Mutations in a minibinder against adenosylcobinamide kinase

The target is adenosylcobinamide kinase from Bacillaceae.

Target sequence: MYFITGGSFNGKGKWVRKHFRLKRSDTEWVRLFTEGLEEVHPSKPVLVLEGLEYAVRFALQRGDGDIREEFFHRIEELKKWEEEHPERKVIWIGSEIGKGIVPVDRISREWRDVTGWVYQDLAERSHNVWLVWYGMATSIKG

Starting binder sequence: NEEEEAEEEDEAIDEVEEKIGRAQALGVSSKEMEILERAYEHLNYLLAKGQRASFKSFANAKNIVLKILLKLMQ

The two are predicted to dock like this:
């Protein structure tokens, strides 16, 4: 799996489309904003999951169980799906919360903390991690 | 057709994101940044629901960003 993180509004989605030379014929682009990660069912070989921080916020608003554990299990399921075929790629995109220029007073402590833990778990299970900051992409793992 | 419309949506959201990023780099206030973030979140909400963002919604988001950028360039 691939994890692309960095600052909000730093062009991560555009960078991902260019770097991976994504084709719409083989790519499913999912915006994780209104549905939980459990509703994602891969339909194409390339799966892009954009807005991971929003998926965490949405899950916390539902108030269900251990959100970190829920995301961990789903990350492992998609990792296994990717490994079943050489053409499969799972590409995660998520913005840093509370470390960019986003005002801290807008961010609930729980959302920031849980997103950070989900990002740690995802980074450990990704073979490549990219940091996109101020329009510059740097590989930090792989 | 759906592919052409999806490309137009990708280009439109990318343009809004780029303009917000420029405003952010030029040092907008915390209140202005909050306005820009809400506009961006609304567009992503519409796209995530599988509803096409209305032309008016994208135009409004771009106009908000342009007004803030024009103030910074004075």
């Amino acid at each position: 799996m691939y994890f692309i993180t960095g600052g909000s509004f730093n062009g991560k989605g555009k960078w991902v489309r260019k770097h991976f030379r994504l084709k719409r014929s083989d790519t499913e682009w999912v915006r994780l904003f209104t549905e939980g990660l459990e509703e994602v069912h891969p339909s194409k070989p390339v799966l892009v999951l954009e807005g991971l921080e929003y998926a965490v916020r949405f899950a916390l608003q539902r108030g269900d169980g251990d959100i970190r554990e829920e995301f961990f299990h789903r990350i492992e399921e998609l990792k296994k799906w990717e490994e079943e075929h050489p053409e499969r790629k799972v590409i995660w995109i998520g913005s840093e919360i509370g470390k960019g220029i986003v005002p801290v007073d807008r961010i609930s402590r729980e959302w920031r903390d849980v997103t950070g833990w989900v990002y740690q778990d995802l980074a450990e299970r990704s073979h490549n991690v990219w940091l996109v900051w101020y329009g510059m992409a740097t590989s930090i793992k792989g | 057709n759906e592919e052409e419309e999806a490309e137009e949506e990708d280009e439109a959201i990318d343009e809004v994101e780029e303009k917000i990023g420029r405003a952010q780099a030029l040092g907008v206030s915390s209140k202005e940044m909050e306005i820009l973030e809400r506009a961006y979140e609304h567009l992503n909400y519409l796209l995530a629901k599988g509803q096409r963002a209305s032309f008016k919604s994208f135009a409004n988001a771009k106009n908000i960003v342009l007004k803030i950028l024009l103030k910074l360039m004075q």

All structures and binding outcomes described here come from computation, and none has been measured.

After p.Tyr45Met, the first candidate is predicted to bind about as well as the starting design. Binder Tyr45, in helix 2, rests against Thr34 in a target loop, and methionine keeps that contact. Nearby, binder Asn44 adds packing with target Arg31, and in helix 1 binder Asp14 meets target Lys14. The aromatic ring appears dispensable here, and the starting design remains the best design so far.

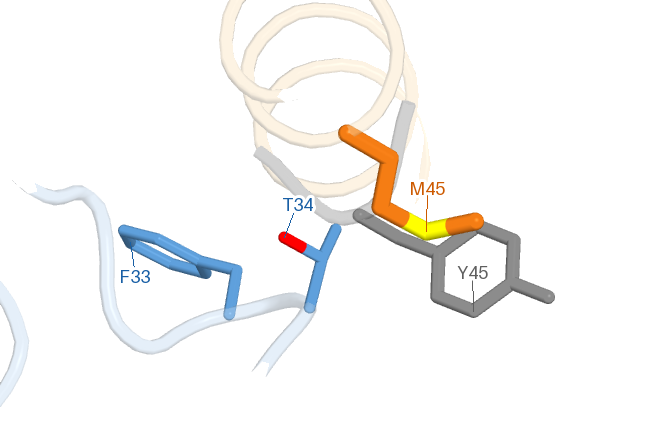
Binder p.Tyr45Met beside target Phe33 and Thr34, with the old side chain in gray, the new one in orange and target residues in blue. Here and below, any dashes link polar atoms that lie close in one sampled model; some don't hold up in repeat predictions, and the text doesn't count them.

The next candidate carries p.Tyr45Thr, with no net effect on predicted binding. The much smaller threonine still reaches target Thr34. The same additional contacts appear as with methionine, while binder Asp10 loses its salt bridge to target Arg31. Position 45 seems to tolerate quite different shapes, but neither replacement offers an advantage, so tyrosine stays.

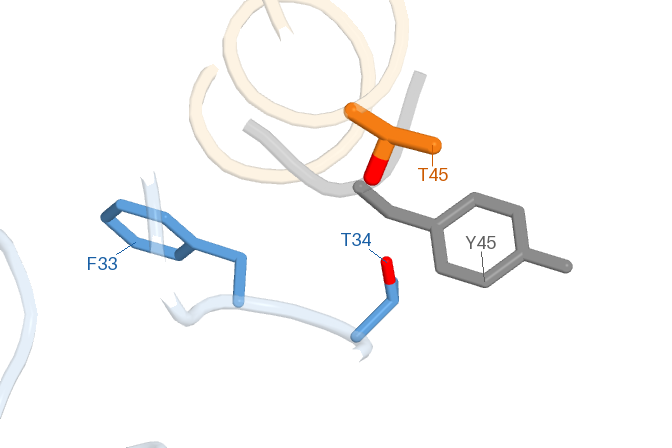
Binder p.Tyr45Thr beside target Phe33 and Thr34.

The combination of p.Gln24Arg, p.Glu34Ser, p.Tyr40Phe and p.Lys62Arg reads as a loss in predicted affinity. Before mutation, binder Gln24 in helix 1 grazes target Ser8, Phe9, Asn10 and Ile101. In helix 2, binder Glu34 forms a salt bridge with target Arg106 and binder Tyr40 lies against target Phe9, while Lys62 in helix 3 has no lasting contact. Serine cannot supply the charge for that bridge, which may contribute. However, the candidate cannot be placed reliably on the target, and no single mutation can be blamed. It is set aside.

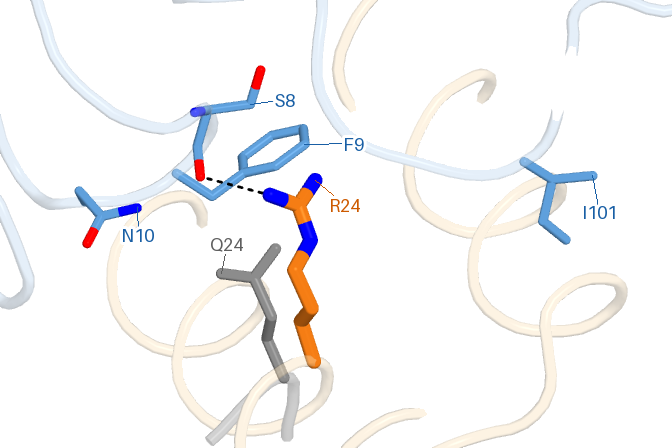
Binder p.Gln24Arg with target Ser8, Phe9, Asn10 and Ile101.

The mutation p.Ala48Leu is predicted to be unfavorable for binding. Binder Ala48, in helix 2, only brushes target Arg31 and Thr34. A larger hydrophobic side chain can fill such a gap, but this candidate has no dependable bound arrangement. There may be too little room for leucine, although no modelled contact shows it. Alanine is retained.

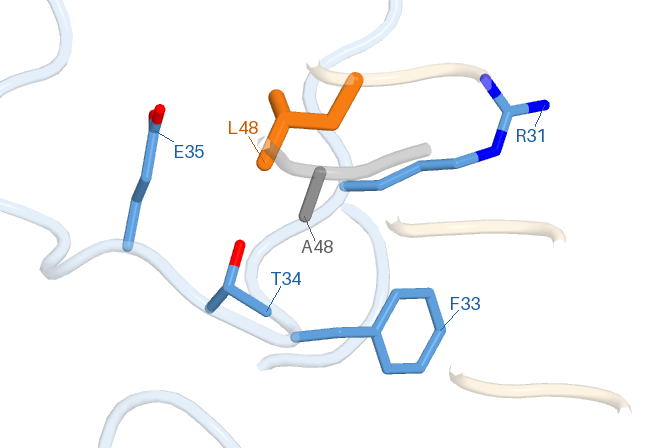
Binder p.Ala48Leu with target Arg31, Phe33, Thr34 and Glu35.

For p.Leu47Glu, the computed verdict is a loss. Binder Leu47, in helix 2, packs against Arg31 on a target strand. Glutamate could in principle pair with that arginine, yet the model finds no convincing complex, leaving no new contacts to explain the result. A nearby opposite charge is evidently not enough to make an acidic mutation useful, and this one is dropped.

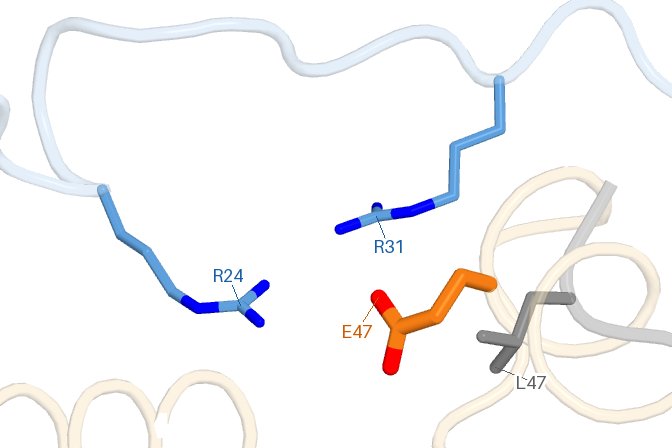
Binder p.Leu47Glu with target Arg24 and Arg31.

After p.Asp10Phe, the binder likely binds tighter, according to the model. Binder Asp10, in helix 1, forms salt bridges with target Arg24 and Arg31. Phenylalanine gives these up and lies against target Arg17 and Trp29. Binder Asp14 also gains packing with target Lys14, while binder Asn44 loses its hydrogen bond to target Arg31. An aromatic ring can pack against both tryptophan and arginine, and this plausibly outweighs salt bridges that must compete with water. The candidate becomes the best design so far.

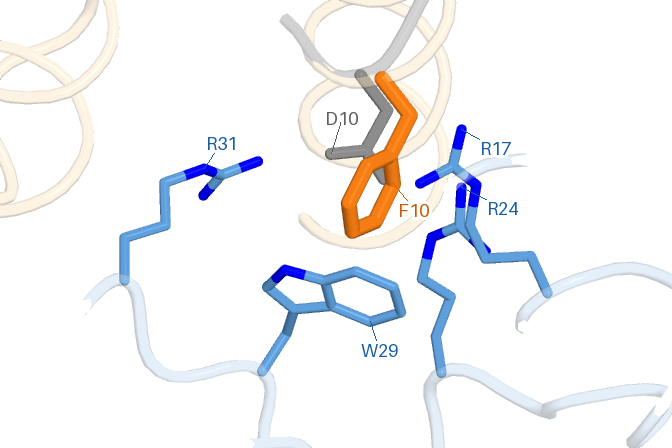
Binder p.Asp10Phe with target Arg17, Arg24, Trp29 and Arg31.

The binder is next changed by p.Glu17Asp, p.Asn44Met, p.Leu47Ala and p.Val65Ile, and a large enhancement of predicted binding follows. In helix 1, binder Asp17 keeps the contact that glutamate made with target Phe9 and adds a hydrogen bond to the backbone of target Gly11. In helix 2, binder Met44 covers target Arg31 as well as Phe33, which asparagine already touched, and the smaller Ala47 still meets Arg31. Binder position 65, in helix 3, has no persistent target contact with either side chain.

Elsewhere, binder Glu9 gains a salt bridge to target Arg31 and binder Phe10 now packs against the same arginine, while binder Ala6 loses contact with target Arg24. A closer fit around Arg31 and the new backbone hydrogen bond are both plausible causes, but this candidate cannot separate them. All four mutations are carried forward in the best design so far.

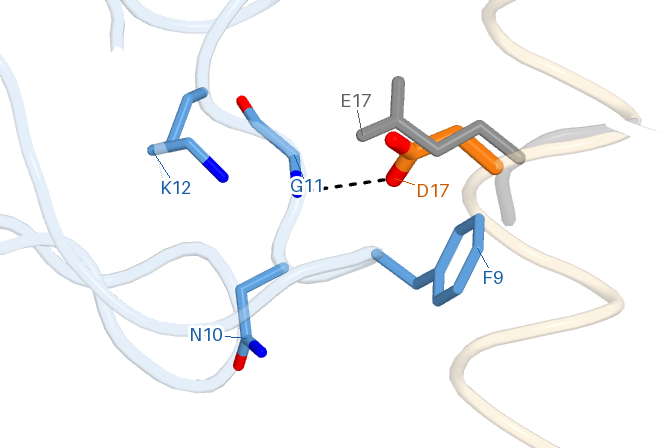
Binder p.Glu17Asp with target Phe9, Asn10, Gly11 and Lys12.

Taken together, p.Glu9Ala, p.Glu41Gln, p.Tyr45His and p.Ala47Ser probably cause a large loss in computed affinity. Alanine at binder position 9 removes the salt bridge to target Arg31. Binder Gln41, in helix 2, keeps the packing against target Tyr54 and adds target Phe33, but lacks glutamate's bridge to target Arg57. Binder His45 still touches target Thr34, and binder Ser47 trades packing on target Arg31 for a hydrogen bond. The missing charge pairs are a reasonable, though untested, explanation, and the candidate is discarded.

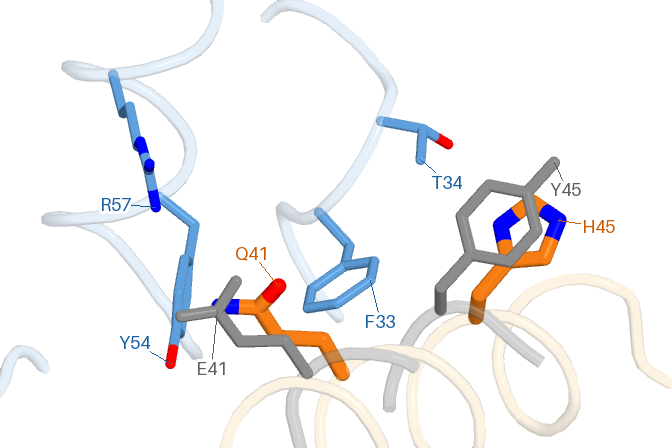
Binder p.Glu41Gln and p.Tyr45His with target Phe33, Thr34, Tyr54 and Arg57.

The set p.Phe10Leu, p.Gln24Arg, p.Tyr40Phe and p.Glu41Trp is strongly unfavorable for predicted binding. Leucine replaces the binder ring that lies against target Arg17, Trp29 and Arg31, and tryptophan replaces the acid paired with target Arg57. Binder Tyr40 loses its hydroxyl beside target Phe9, and a positive charge replaces binder Gln24, which lightly touches target Ser8 and Asn10. With no reliable complex to inspect, the individual effects are unknown. None of these mutations is kept.

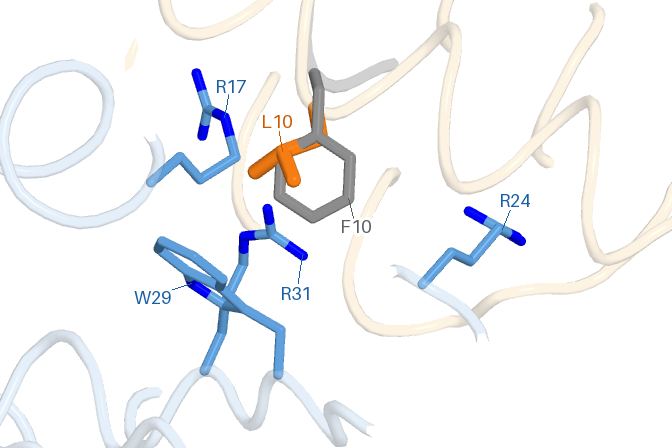
Binder p.Phe10Leu with target Arg17, Arg24, Trp29 and Arg31.

With p.Glu9Asp, p.Asp17Glu, p.Ile20Met and p.Met44Ile, the modelled verdict is a large loss. Binder Asp9 keeps its charge but no longer bridges to target Arg31, perhaps because it is too short. Binder Glu17 still touches target Phe9, but loses the hydrogen bond to target Gly11 and brings its charge close to target Glu50. Binder Met20, in helix 1, packs against target Phe9 as isoleucine did. Binder Ile44 retains target Phe33 but not Arg31, which binder Ala48 also stops packing against. These conservative mutations suggest that length and shape matter even when chemical class is preserved. The best design so far is unchanged.

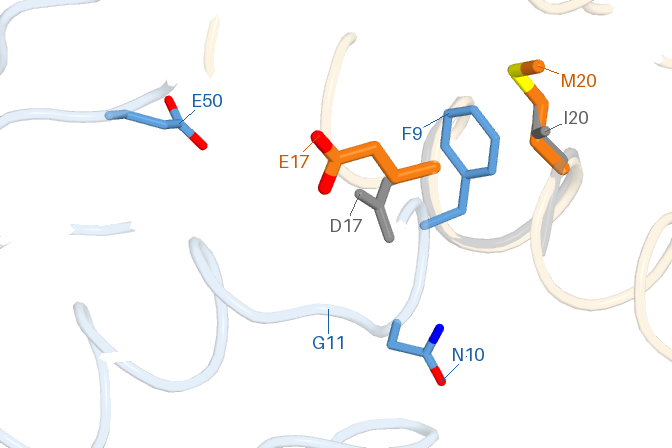
Binder p.Asp17Glu and p.Ile20Met with target Phe9, Asn10, Gly11 and Glu50.

After p.Ile13Leu, p.Tyr40His, p.Ala47Asn and p.Ala48Pro, the binder is expected to bind much more loosely. Binder Ile13, in helix 1, and Ala48 both pack against target Arg31, whereas their replacements only skim it. Binder Asn47 exchanges packing for a backbone hydrogen bond with that arginine, and binder Phe10 loses contact with it. Binder His40 stays against target Phe9. New contacts from binder Lys49, packing with target Val30 and a salt bridge to target Glu35, do not compensate. Looser packing around target Arg31 may be responsible, and proline may also distort helix 2. The candidate is not retained.

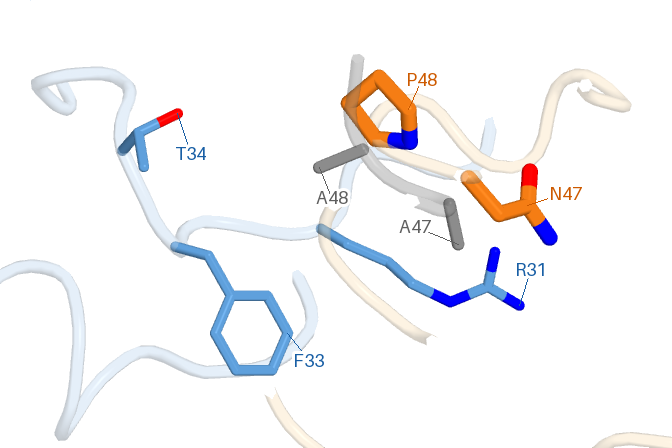
Binder p.Ala48Pro and p.Ala47Asn with target Arg31, Phe33 and Thr34.

Another candidate introduces p.Glu9Ala, p.Phe10Ile, p.Glu41Gly and p.Ala48Gly, and predicted binding is severely impaired. The mutations remove the binder acids paired with target Arg31 and Arg57, the ring against target Trp29, and a methyl group against Arg31. Glycine also tends to destabilize helices. Any of these could matter, but the bound arrangement is too uncertain to say which, and the set is rejected.

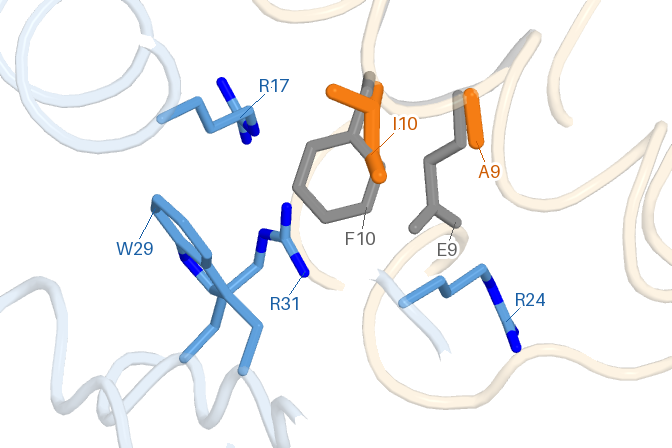
Binder p.Phe10Ile and p.Glu9Ala with target Arg17, Arg24, Trp29 and Arg31.

The model's reading of p.Asp14Pro is a large drop in affinity. Binder Asp14 packs against target Lys14 and forms a salt bridge with target Arg17, both on a target helix. Proline has no charge and lacks the backbone hydrogen needed in the middle of binder helix 1. No trustworthy complex emerges, so loss of the bridge cannot be distinguished from damage to the helix. Aspartate stays.

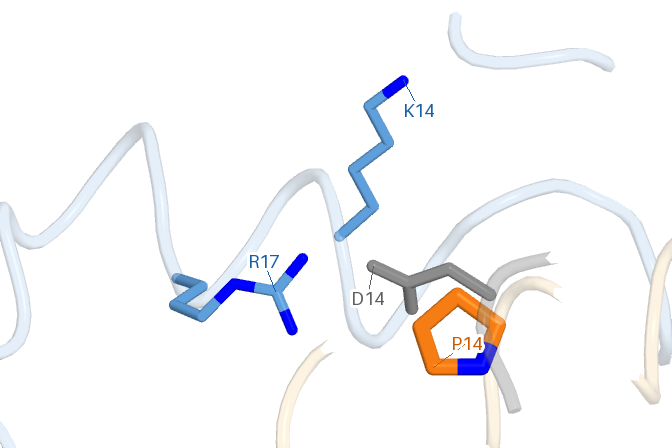
Binder p.Asp14Pro with target Lys14 and Arg17.

The group p.Ile13Leu, p.Glu37Asn, p.Tyr40Phe and p.Ala47Val is predicted to be highly unfavorable for binding. Binder Leu13 again makes only marginal contact with target Arg31, and binder Phe10 and Ala48 lose their packing against it, although Val47 keeps its own. In helix 2, binder Asn37 touches target Ile101 and Val102 in place of Phe9, while binder Phe40 remains on Phe9. Binder Met33 gains target Ile101, and binder Glu41 gains target Phe33. The added contacts apparently fail to replace those lost, though no mutation is isolated. The candidate is dropped.

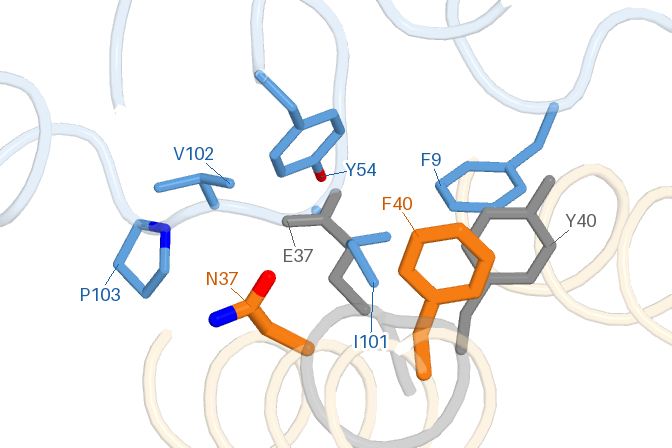
Binder p.Glu37Asn and p.Tyr40Phe with target Phe9, Tyr54, Ile101, Val102 and Pro103.

For the reversion p.Met44Asn, the predicted verdict is a loss. Binder Asn44 keeps target Phe33 but no longer packs against target Arg31, and that arginine also loses its salt bridge with binder Glu9 and its packing with binder Ala48. This single mutation shows that methionine contributes in the current design. Its long, flexible side chain probably spans both target residues, which neither asparagine nor isoleucine does in this setting. Methionine is kept.

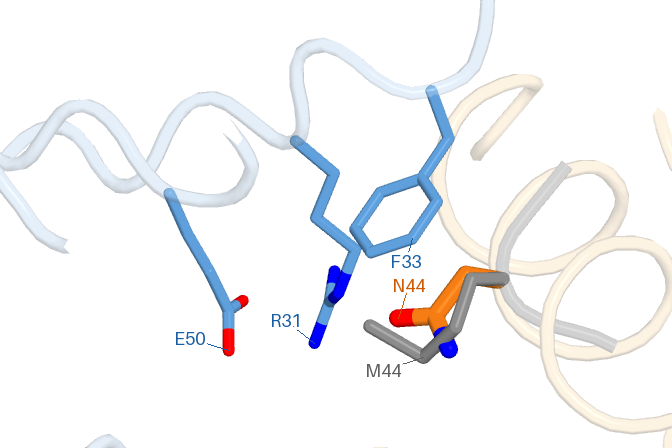
Binder p.Met44Asn with target Arg31, Phe33 and Glu50.

After the reversion p.Phe10Asp, the binder is predicted to bind far more loosely. Binder Asp10 restores the salt bridges to target Arg24 and Arg31 and touches target Arg17, while binder Ala6 regains a backbone hydrogen bond with Arg24. However, contact with target Trp29 disappears, as do the binder Glu9 bridge and Ala47 packing with target Arg31. Phenylalanine is thus preferred to aspartate in both backgrounds tested, which supports the value of a ring here. It remains in place.

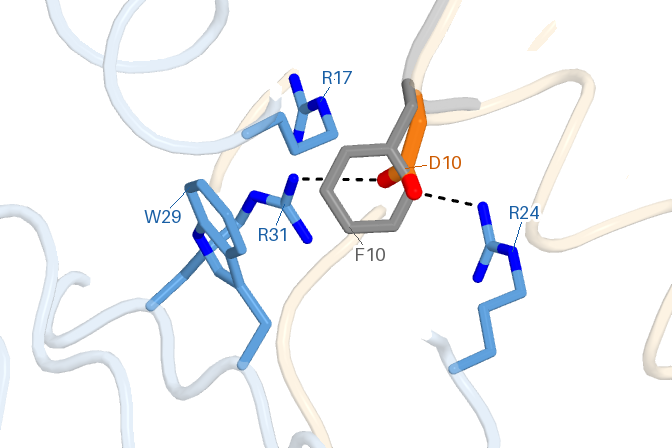
Binder p.Phe10Asp with target Arg17, Arg24, Trp29 and Arg31.

The binder is changed by p.Asp14Gln, and the result is a large impairment of modelled binding. Binder Gln14 packs against target Gly13 and Lys14 and forms a hydrogen bond to the Lys14 backbone, but the salt bridge to target Arg17 is gone. Binder Glu7 pairs with that arginine instead, while binder Glu9, Phe10 and Ala47 all lose their interactions with target Arg31. Since glutamine suits helices and still fares poorly, the short, charged aspartate itself seems important, perhaps for positioning helix 1. The mutation is not adopted.

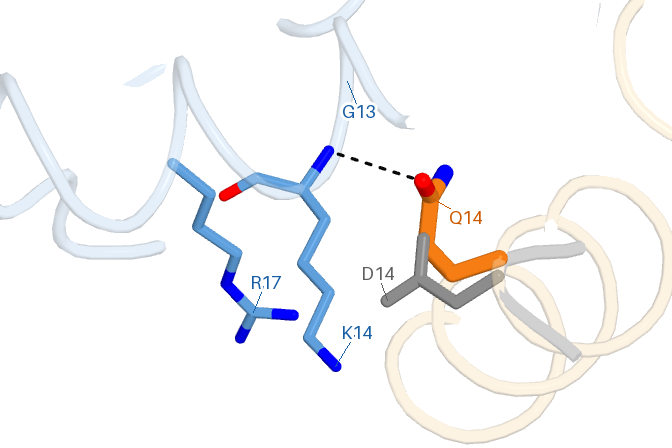
Binder p.Asp14Gln with target Gly13, Lys14 and Arg17.

The best design overall carries p.Asp10Phe, p.Glu17Asp, p.Asn44Met, p.Leu47Ala and p.Val65Ile. It is predicted to bind far better than the starting design, and its interface is modelled with confidence.

Final binder sequence: NEEEEAEEEFEAIDEVDEKIGRAQALGVSSKEMEILERAYEHLMYLAAKGQRASFKSFANAKNIILKILLKLMQ

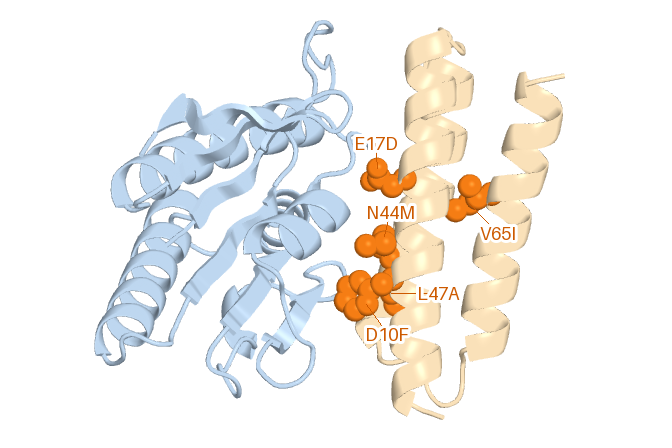
The whole final complex, with the target in pale blue, the binder in pale orange and side chains that differ from the start as orange spheres.

The predictions favor a binder that surrounds target Arg31 with mostly nonpolar side chains, supplied by Phe10, Ile13, Met44, Ala47 and Ala48, with Glu9 providing a salt bridge. Single mutations best support an aromatic ring at binder position 10, which also covers target Arg17 and Trp29, a long nonpolar side chain at position 44, which also reaches target Phe33, and aspartate at position 14, paired with target Arg17. Target Phe9 is contacted by binder Asp17, Ile20, Met33, Glu37 and Tyr40. The short acid at binder position 17, bonded to the backbone of target Gly11, and binder Glu41, paired with target Arg57, also appear useful, although they are only tested in combinations. Binder position 45 is permissive among the single mutations tried.

The predictions argue against an acid at binder position 10 or 47, a bulky leucine at position 48, proline within the interface helices, and neutral replacements for Asp14. Added polar contacts repeatedly fail to raise predicted affinity when packing around target Arg31 is lost.